A nanobody against an Hpt domain-containing protein from Chitinibacteraceae

The surface covered by the binder was a largely hydrophobic stretch of helices and a connecting loop, with acidic side chains along one edge. Every structure and outcome described here came from computation, and none was verified by measurement.

Target: MTTTSDLTAELQQELHDIERMFAELTQAVGMDMQDELLALFFPTQDECLNGLEQAISENNVEQIVGFAHKLKGAAGQLGGTRMATHCKRIEMAVKLKDMPTVMTEFAALQLLGQKISEQLRVV

Starting nanobody: QVQLQESGGGLVQPGGSLRLSCAASGSTSGILMRGWYRQAPGKQRELVAAIGRTGTLYYADSVKGRFTISRDNAKNTVYLQMNSLKPEDTAVYYCTALVWEGFAQYWGQGTQVTVSS

Computed backbone of the complex, before any changes:
């Protein structure tokens, strides 16, 4: 049932919400802030996704929670509510020792983060 | 938490020059943008010049070609070189920093620039 087209719809809505946040900040500040925001966001996303992957492979609950929490805050700040929701689900699942859910949500988060990077880092 | 300290304002004749400085301290690693606003009596505060974290520059049309914003990262300081000053440039100038966390905007105390013969 879940397919590539379902993730594509999630991606499009996430991009829409992120771009709205860019527009709102640009209006408030008076200059386009997209490059500045992404210059902070993408290193954080990379750190957290790589950290999650490593922490999951080691069953390190404390680090899974830490990286998921950090990415949740950064994504939420940018308007990326779907990324933040995946992170929250990872946090909740690992505290319940529900590793199948952690792995499913991480795979979705990883793919969404990859696609967001591909779309927003293009010129 | 970012603290900003301005200096360099004053009285100058038309056609003269001034250089404003703004030193930042505190938690500066999340700063997205540094800039200068000005507010003349009876007018709204307007963005004059800004420099983004990635080096993106902005200048208001009224100052383009006359004002130059620059930064010294080692000193956490931003400068506004103001050349060819006009009476219309008379205002209180505020430095500002916009940070990632909460998109909070921090302000200096303001420095008066007066251009008068």
């Amino acid at each position: 049932m879940t397919t590539t087209s379902d993730l594509t719809a999630e991606l499009q809505q996430e991009l829409h919400d992120i771009e709205r946040m860019f527009a709102e900040l640009t209006q408030a500040v008076g200059m386009d802030m997209q490059d500045e925001l992404l210059a902070l966001f993408f290193p954080t996303q990379d750190e957290c996704l790589n950290g999650l992957e490593q922490a999951i492979s080691e069953n390190n609950v404390e680090q899974i929670v830490g990286f998921a929490h950090k990415l949740k805050g950064a994504a939420g700040q940018l308007g990326g509510t779907r990324m933040a929701t995946h992170c929250k689900r990872i946090e909740m699942a690992v505290k319940l020792k529900d590793m199948p859910t952690v792995m499913t949500e991480f795979a979705a988060l990883q793919l969404l983060g990859q696609k967001i990077s591909e779309q927003l880092r293009v010129v | 938490q970012v603290q900003l300290q301005e200096s360099g304002g004053g009285l100058v004749q038309p056609g003269g020059s001034l250089r404003l400085s703004c030193a930042a301290s505190g938690s500066t690693s999340g700063i997205l943008m540094r800039g200068w606003y000005r507010q003349a009596p009876g007018k709204q505060r307007e963005l004059v010049a800004a420099i983004g974290r990635t080096g993106t520059l902005y200048y208001a049309d009224s100052v383009k070609g006359r004002f130059t914003i620059s930064r010294d990262n080692a000193k956490n300081t931003v400068y506004l070189q103001m050349n060819s000053l006009k009476p219309e440039d008379t205002a209180v100038y505020y430095c500002t920093a916009l940070v990632w966390e909460g998109f909070a905007q921090y302000w200096g105390q303001g420095t008066q620039v007066t251009v008068s013969s």

Residues were numbered sequentially along each chain, with no antibody scheme. The binder's CDR1 and CDR3 lay against the target's hydrophobic patch around Leu25, Leu37 and Leu40, while CDR2 faced the target's Met31, Asp35 and Glu36. Each mutant carried swaps in the binder and was compared with the working design, the best one so far.

Swapping tryptophan 100 to phenylalanine in CDR3 yielded a binder predicted to grip the target far less firmly. The tryptophan had nestled among the target's Leu37, Leu40, Phe41, Ala74, Gln77 and Leu78, with a backbone hydrogen bond to Gln77. The mutant could not be placed reliably, perhaps because a smaller ring underfilled that site.

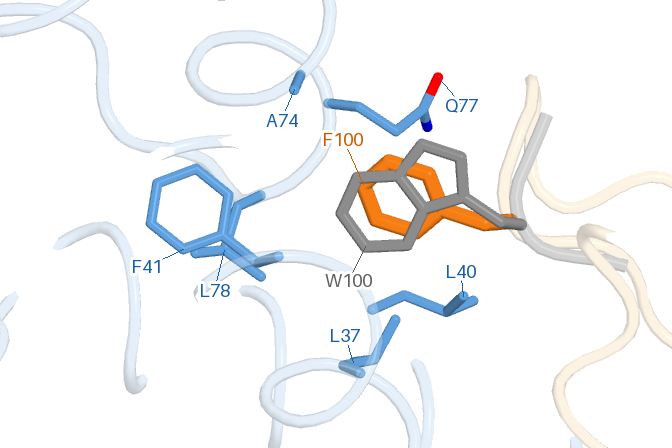
Tryptophan 100 to phenylalanine near the target's Leu37, Leu40 and Gln77, with the old side chain gray, the new one orange and target residues blue. Here and below, any dashes link polar atoms that lie close in one sampled model; the text counts only contacts that most of the models share.

Changing leucine 32 to methionine in CDR1 likely made a looser binder. The leucine had rested on the target's Glu36, Leu37 and Leu40. No dependable arrangement emerged for the mutant, and the flexible, unbranched methionine may have matched that surface less well.

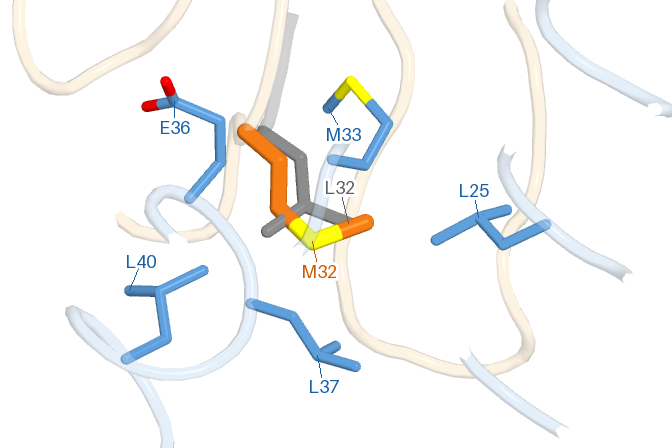
Leucine 32 to methionine beside the target's Glu36, Leu37 and Leu40.

In silico, leucine 98 to alanine in CDR3 lowered affinity sharply. The leucine had covered the target's Leu25 and Val29, which a methyl group would struggle to reach. The mutant's position on the target was uncertain.

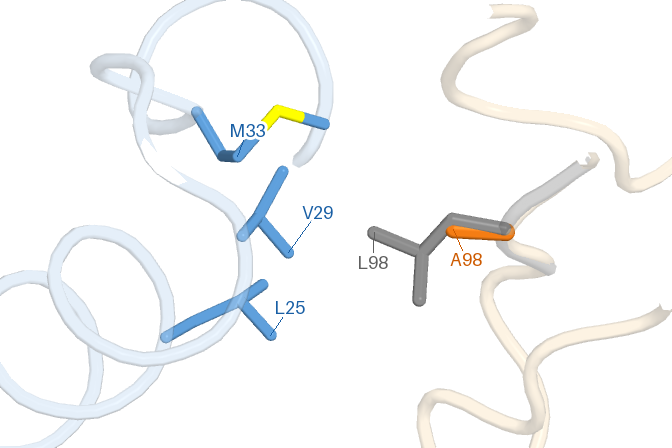
Leucine 98 to alanine, overlaid on the earlier pose, with the target's Leu25, Val29 and Met33.

With threonine 54 changed to asparagine in CDR2, the modelled grip was much weaker. The threonine had touched the target's Asp35 and Glu36 and hydrogen-bonded to the latter. The mutant had no trustworthy pose, suggesting that the longer amide fitted poorly despite being polar.

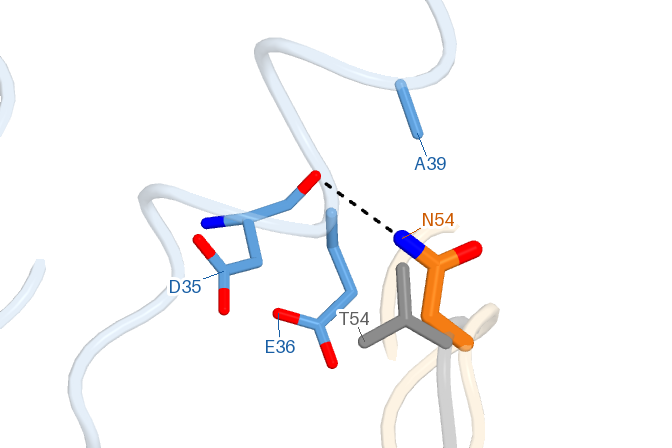
Threonine 54 to asparagine next to the target's Asp35, Glu36 and Ala39.

The swap of glycine 52 to serine in CDR2 was expected to make a far looser binder. The glycine had only grazed the target's Met31 and Glu36. The mutant found no convincing placement, and those faint contacts did not explain why.

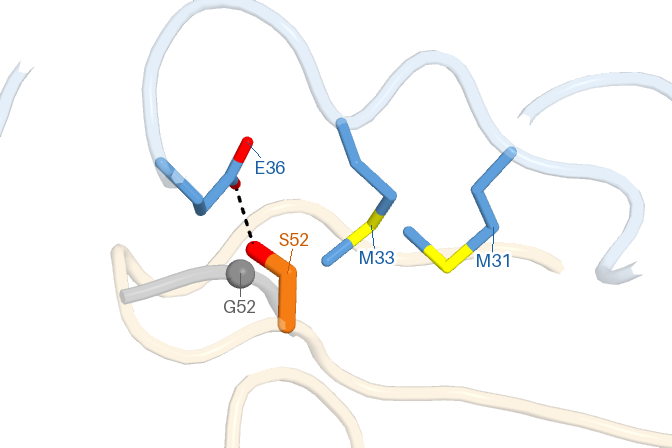
Glycine 52 to serine near the target's Met31, Met33 and Glu36.

Changing glycine 102 to arginine in CDR3 lowered computed affinity steeply. The glycine had made a backbone hydrogen bond to the target's Gln77, and the mutant could not be positioned with confidence. Glycine permits backbone angles that other residues resist, and the loop may have relied on them.

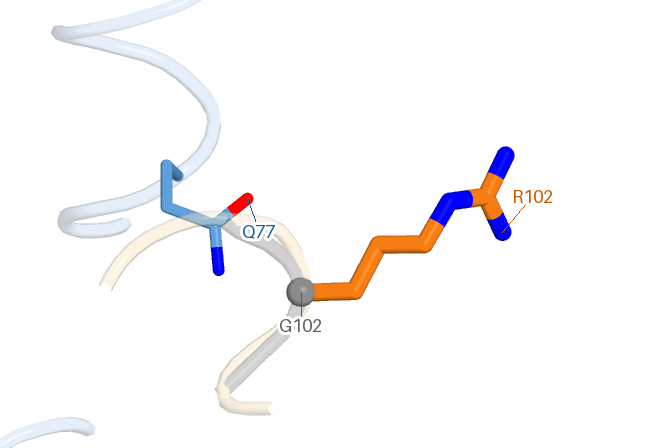
Glycine 102 to arginine with the target's Gln77.

Swapping threonine 54 to alanine gave a binder predicted to hold the target more firmly. Alanine still touched the target's Asp35 and Glu36, and a backbone hydrogen bond to Glu36 replaced the threonine's bond. The binder's Thr56 also gained a backbone bond to Glu36, although its Leu47 and Leu98 left the target's Gly30 and Val29, respectively. A smaller side chain may have let the CDR2 backbone approach the acid. This mutant became the working design.

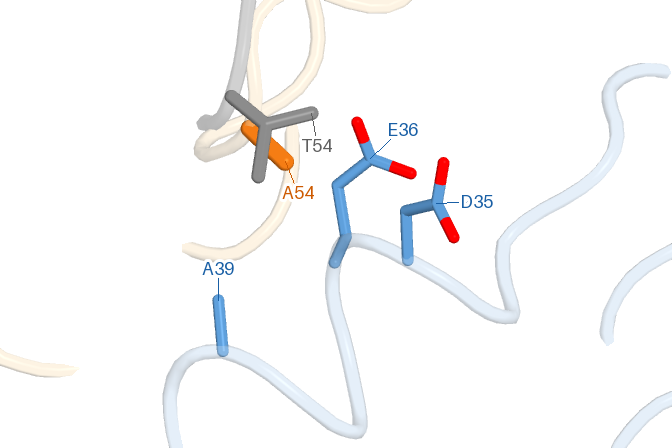
Threonine 54 to alanine beside the target's Asp35, Glu36 and Ala39.

Turning glycine 30 to phenylalanine in CDR1 likely loosened binding greatly. The glycine had just brushed the target's Leu40, and the mutant had no reliable pose. The ring may have crowded the interface or distorted the loop.

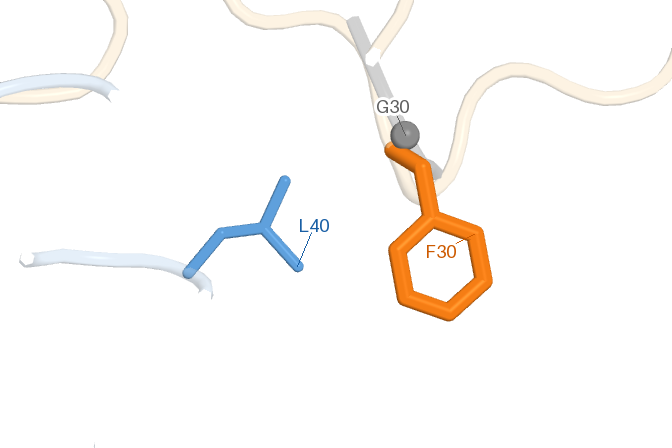
Glycine 30 to phenylalanine near the target's Leu40.

In the model, glycine 102 to alanine cut affinity heavily. The glycine's backbone bond to the target's Gln77 gave way to an uncertain complex. Since even a methyl group was costly, arginine's charge was probably not the main problem earlier.

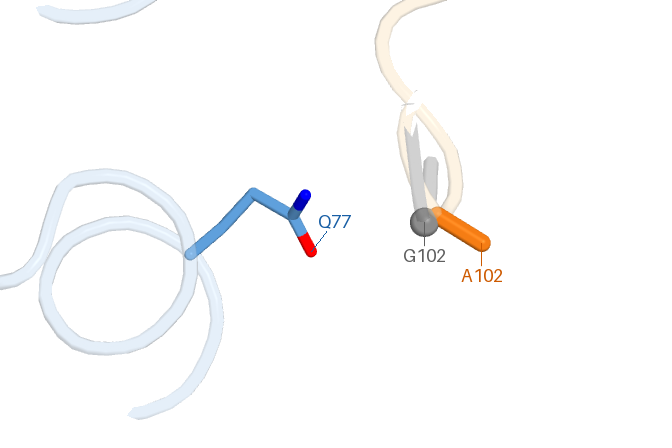
Glycine 102 to alanine with the target's Gln77.

Changing arginine 53 to isoleucine in CDR2 produced a much firmer predicted grip. The arginine had leaned on the target's Glu36 and Leu40 without forming a salt bridge, and the isoleucine touched only Glu36. The contacts did not explain the gain, though shedding a flexible, unpaired charge may have helped. The working design now carried Ile53 and Ala54.

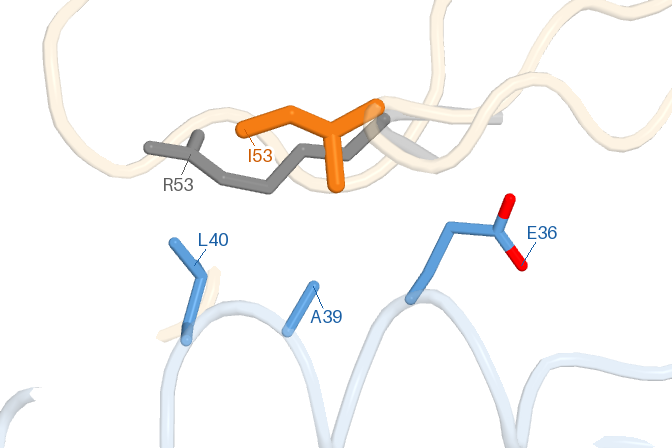
Arginine 53 to isoleucine near the target's Glu36, Ala39 and Leu40.

Together, methionine 33 to phenylalanine, threonine 56 to asparagine and glutamate 101 to phenylalanine likely made a far looser binder. The binder's Phe33 kept contact with the target's Met33 and added Val29. Asn56 hydrogen-bonded to the target's Asp35 and Glu36 but left Met31, while Phe101 only skimmed the target's Gly73 and Gln77. The binder's Ala54 lost its backbone bond to the target's Glu36, and its Leu98 came off the target's Leu25. No single swap could be blamed.

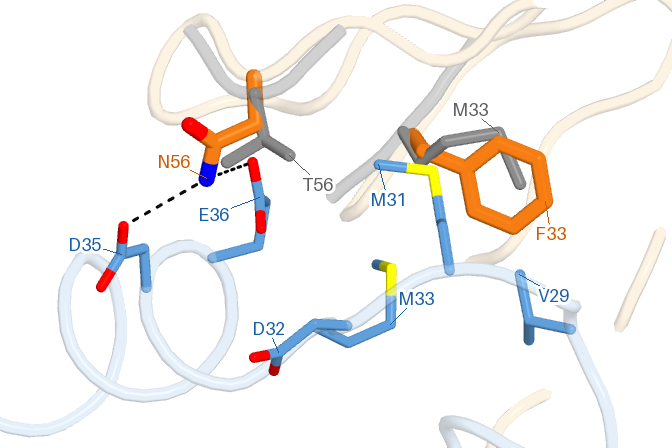
Threonine 56 to asparagine and methionine 33 to phenylalanine, with the target's Val29, Met31, Met33, Asp35 and Glu36.

In silico, glycine 52 to phenylalanine reduced affinity severely. Where glycine had scarcely met the target's Met31 and Glu36, a rigid ring may have been hard to accommodate, but the mutant's pose was too uncertain to tell.

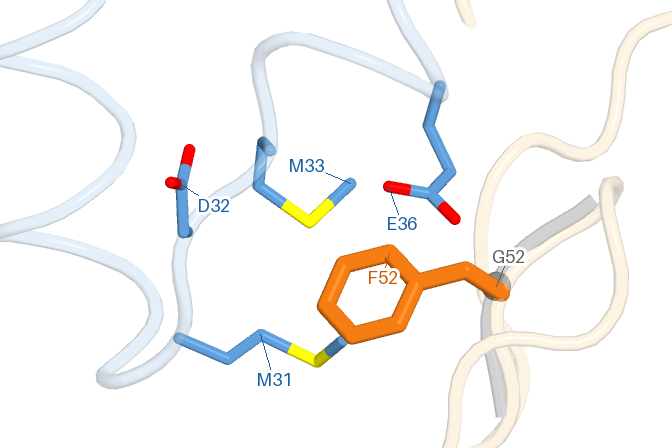
Glycine 52 to phenylalanine, overlaid on the earlier pose, with the target's Met31, Asp32 and Glu36.

On its own, threonine 56 to asparagine left the predicted grip about as firm as before. The position gained a hydrogen bond to the target's Asp35 and kept one to Glu36, but lost its Met31 contact and its backbone bond to Glu36. The binder's Ala54 lost its backbone bond too, while its Ile53 reached the target's Leu40. The swap was not kept, but its neutrality pointed to one or both phenylalanines as the trouble in the earlier triple mutant.

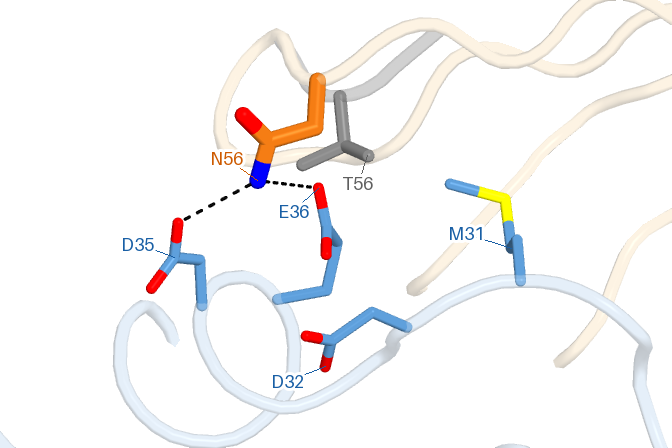
Threonine 56 to asparagine among the target's Met31, Asp32, Asp35 and Glu36.

Combining leucine 32 to valine, glycine 52 to arginine and isoleucine 53 to tyrosine likely made the binder neither tighter nor looser. Val32 kept the target's Leu37 and traded Glu36 and Leu40 for Met33. Arg52 lay along the target's Met31, Met33 and Glu36 and hydrogen-bonded to the Asp32 backbone, so a long side chain could fit there. Tyr53 made a backbone bond to the target's Glu36, but the binder's Ala54 and Thr56 lost packing. Gains and losses may have cancelled, and the working design stayed unchanged.

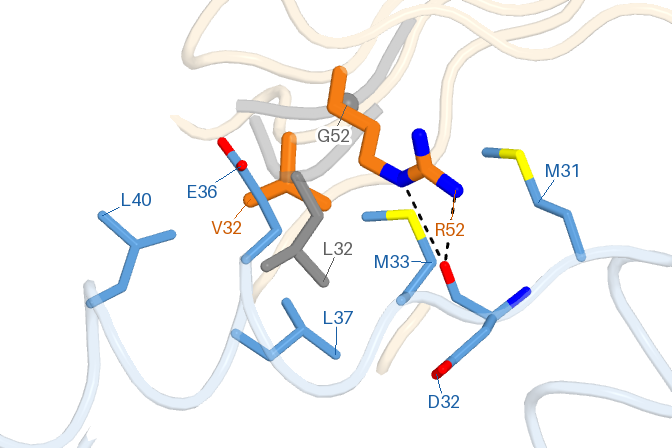
Leucine 32 to valine and glycine 52 to arginine, with the target's Met31, Asp32, Met33, Glu36 and Leu37.

A mutant with glycine 52 to lysine, alanine 54 to threonine and threonine 56 to asparagine had higher computed affinity. Lys52 lay against the target's Met31, hydrogen-bonded to the Asp32 backbone and formed a salt bridge with Glu36. Thr54 regained its original bond to Glu36, while Asn56 hardly reached the target. The binder's Leu47 and Ile53 picked up the target's Met31 and Leu40, respectively. Charge pairing was a plausible source of the gain, but lysine was never tested alone. All three swaps entered the working design.

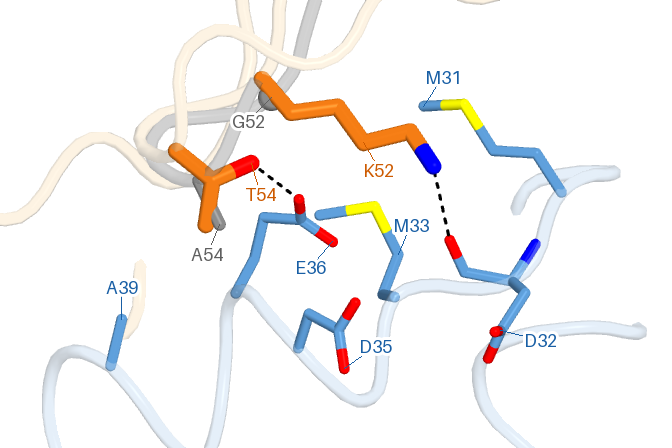
Alanine 54 to threonine and glycine 52 to lysine, with the target's Met31, Asp32, Asp35 and Glu36.

Swapping glycine 102 to threonine weakened the modelled grip. The position lost its backbone bond to the target's Gln77, and the binder's Glu101 made one instead. That shift fitted the idea that side chains here disturbed the loop.

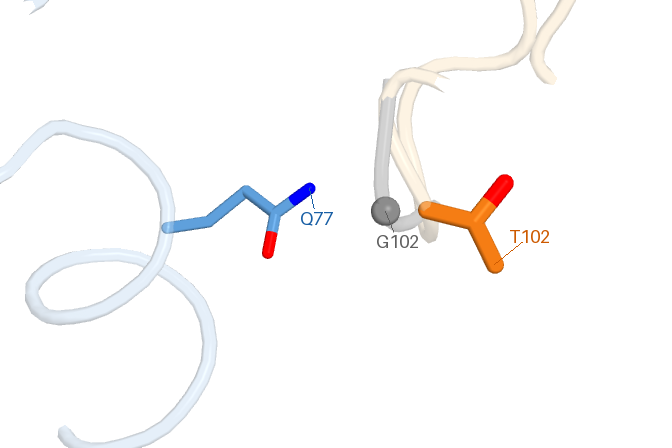
Glycine 102 to threonine with the target's Gln77.

Jointly, leucine 32 to phenylalanine, asparagine 56 to serine and tryptophan 100 to methionine were expected to make a much looser binder. Met100 kept the target's Leu37 and the backbone bond to Gln77 but no longer covered Leu40, Ala74 or Leu78. Phe32 traded the target's Glu36 and Leu40 for Met33, Ser56 made little contact, and the binder's Ile53 pulled away. The stripped hydrophobic packing probably mattered, though the swaps were not separated.

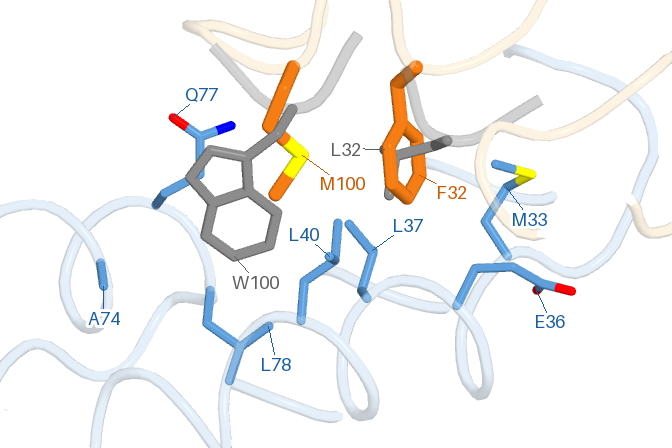
Tryptophan 100 to methionine and leucine 32 to phenylalanine, with the target's Leu37, Leu40, Ala74, Gln77 and Leu78.

In silico, tyrosine 58 to phenylalanine in CDR2 left affinity essentially unaltered. Either ring rested on the target's Met31, so the hydroxyl seemed dispensable. The working design kept its tyrosine.

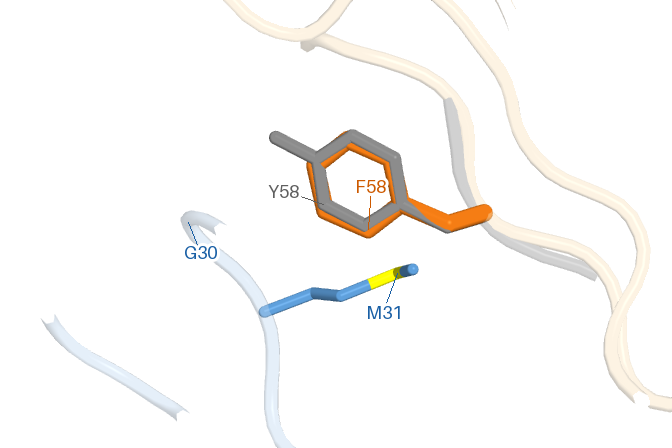
Tyrosine 58 to phenylalanine beside the target's Gly30 and Met31.

Changing leucine 32 to glutamine gave a binder predicted to grip less firmly. Glutamine still touched the target's Leu37 and Leu40 but lost Glu36, and the binder's Ile53 and Thr54 lost contacts nearby. A polar amide probably suited those leucines poorly.

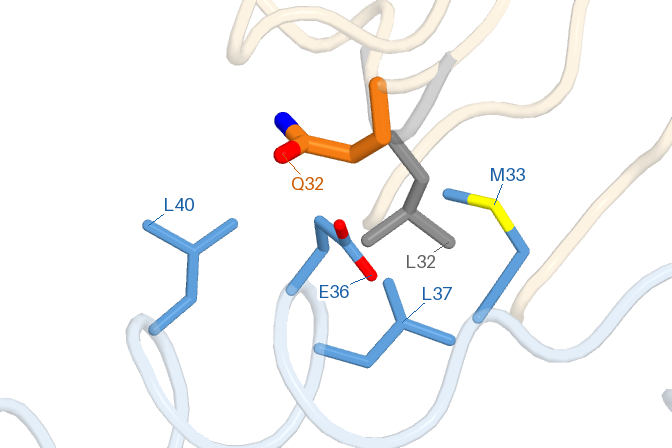
Leucine 32 to glutamine near the target's Glu36, Leu37 and Leu40.

The best design overall differed from the start by glycine 52 to lysine, arginine 53 to isoleucine and threonine 56 to asparagine. It was predicted to bind far more tightly than the starting nanobody, with a confidently modelled interface.

Final nanobody: QVQLQESGGGLVQPGGSLRLSCAASGSTSGILMRGWYRQAPGKQRELVAAIKITGNLYYADSVKGRFTISRDNAKNTVYLQMNSLKPEDTAVYYCTALVWEGFAQYWGQGTQVTVSS

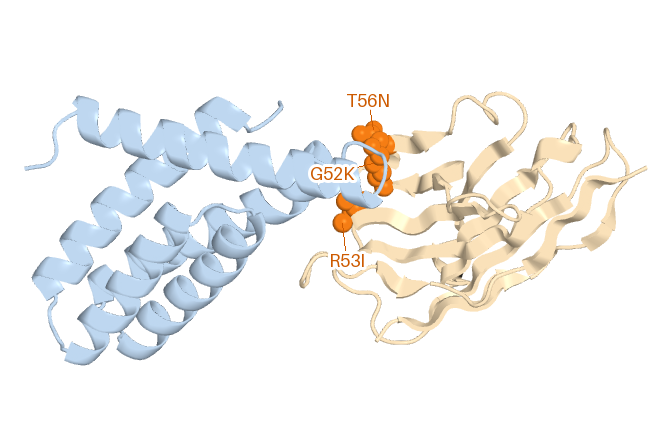
The final complex, with the target pale blue, the binder pale orange and side chains that differ from the start as orange spheres.

The predictions favored hydrophobic coverage of the target's helices: a large ring at the binder's Trp100, leucines at 32 and 98, and the untested Phe103 against the target's Met21, Leu25 and Leu37. The binder's Gly102 supplied a backbone bond to the target's Gln77. At the acidic edge, they favored isoleucine at binder position 53, alanine or threonine at 54 depending on its neighbors and, at least in combination, lysine at 52 paired with the target's Glu36. Position 56 accepted threonine or asparagine, and 58 either aromatic ring tried. They disfavored shrinking the binder's Trp100 or Leu98, replacing Gly102, and placing phenylalanine at 30, methionine or glutamine at 32, serine or phenylalanine at 52, or asparagine at 54.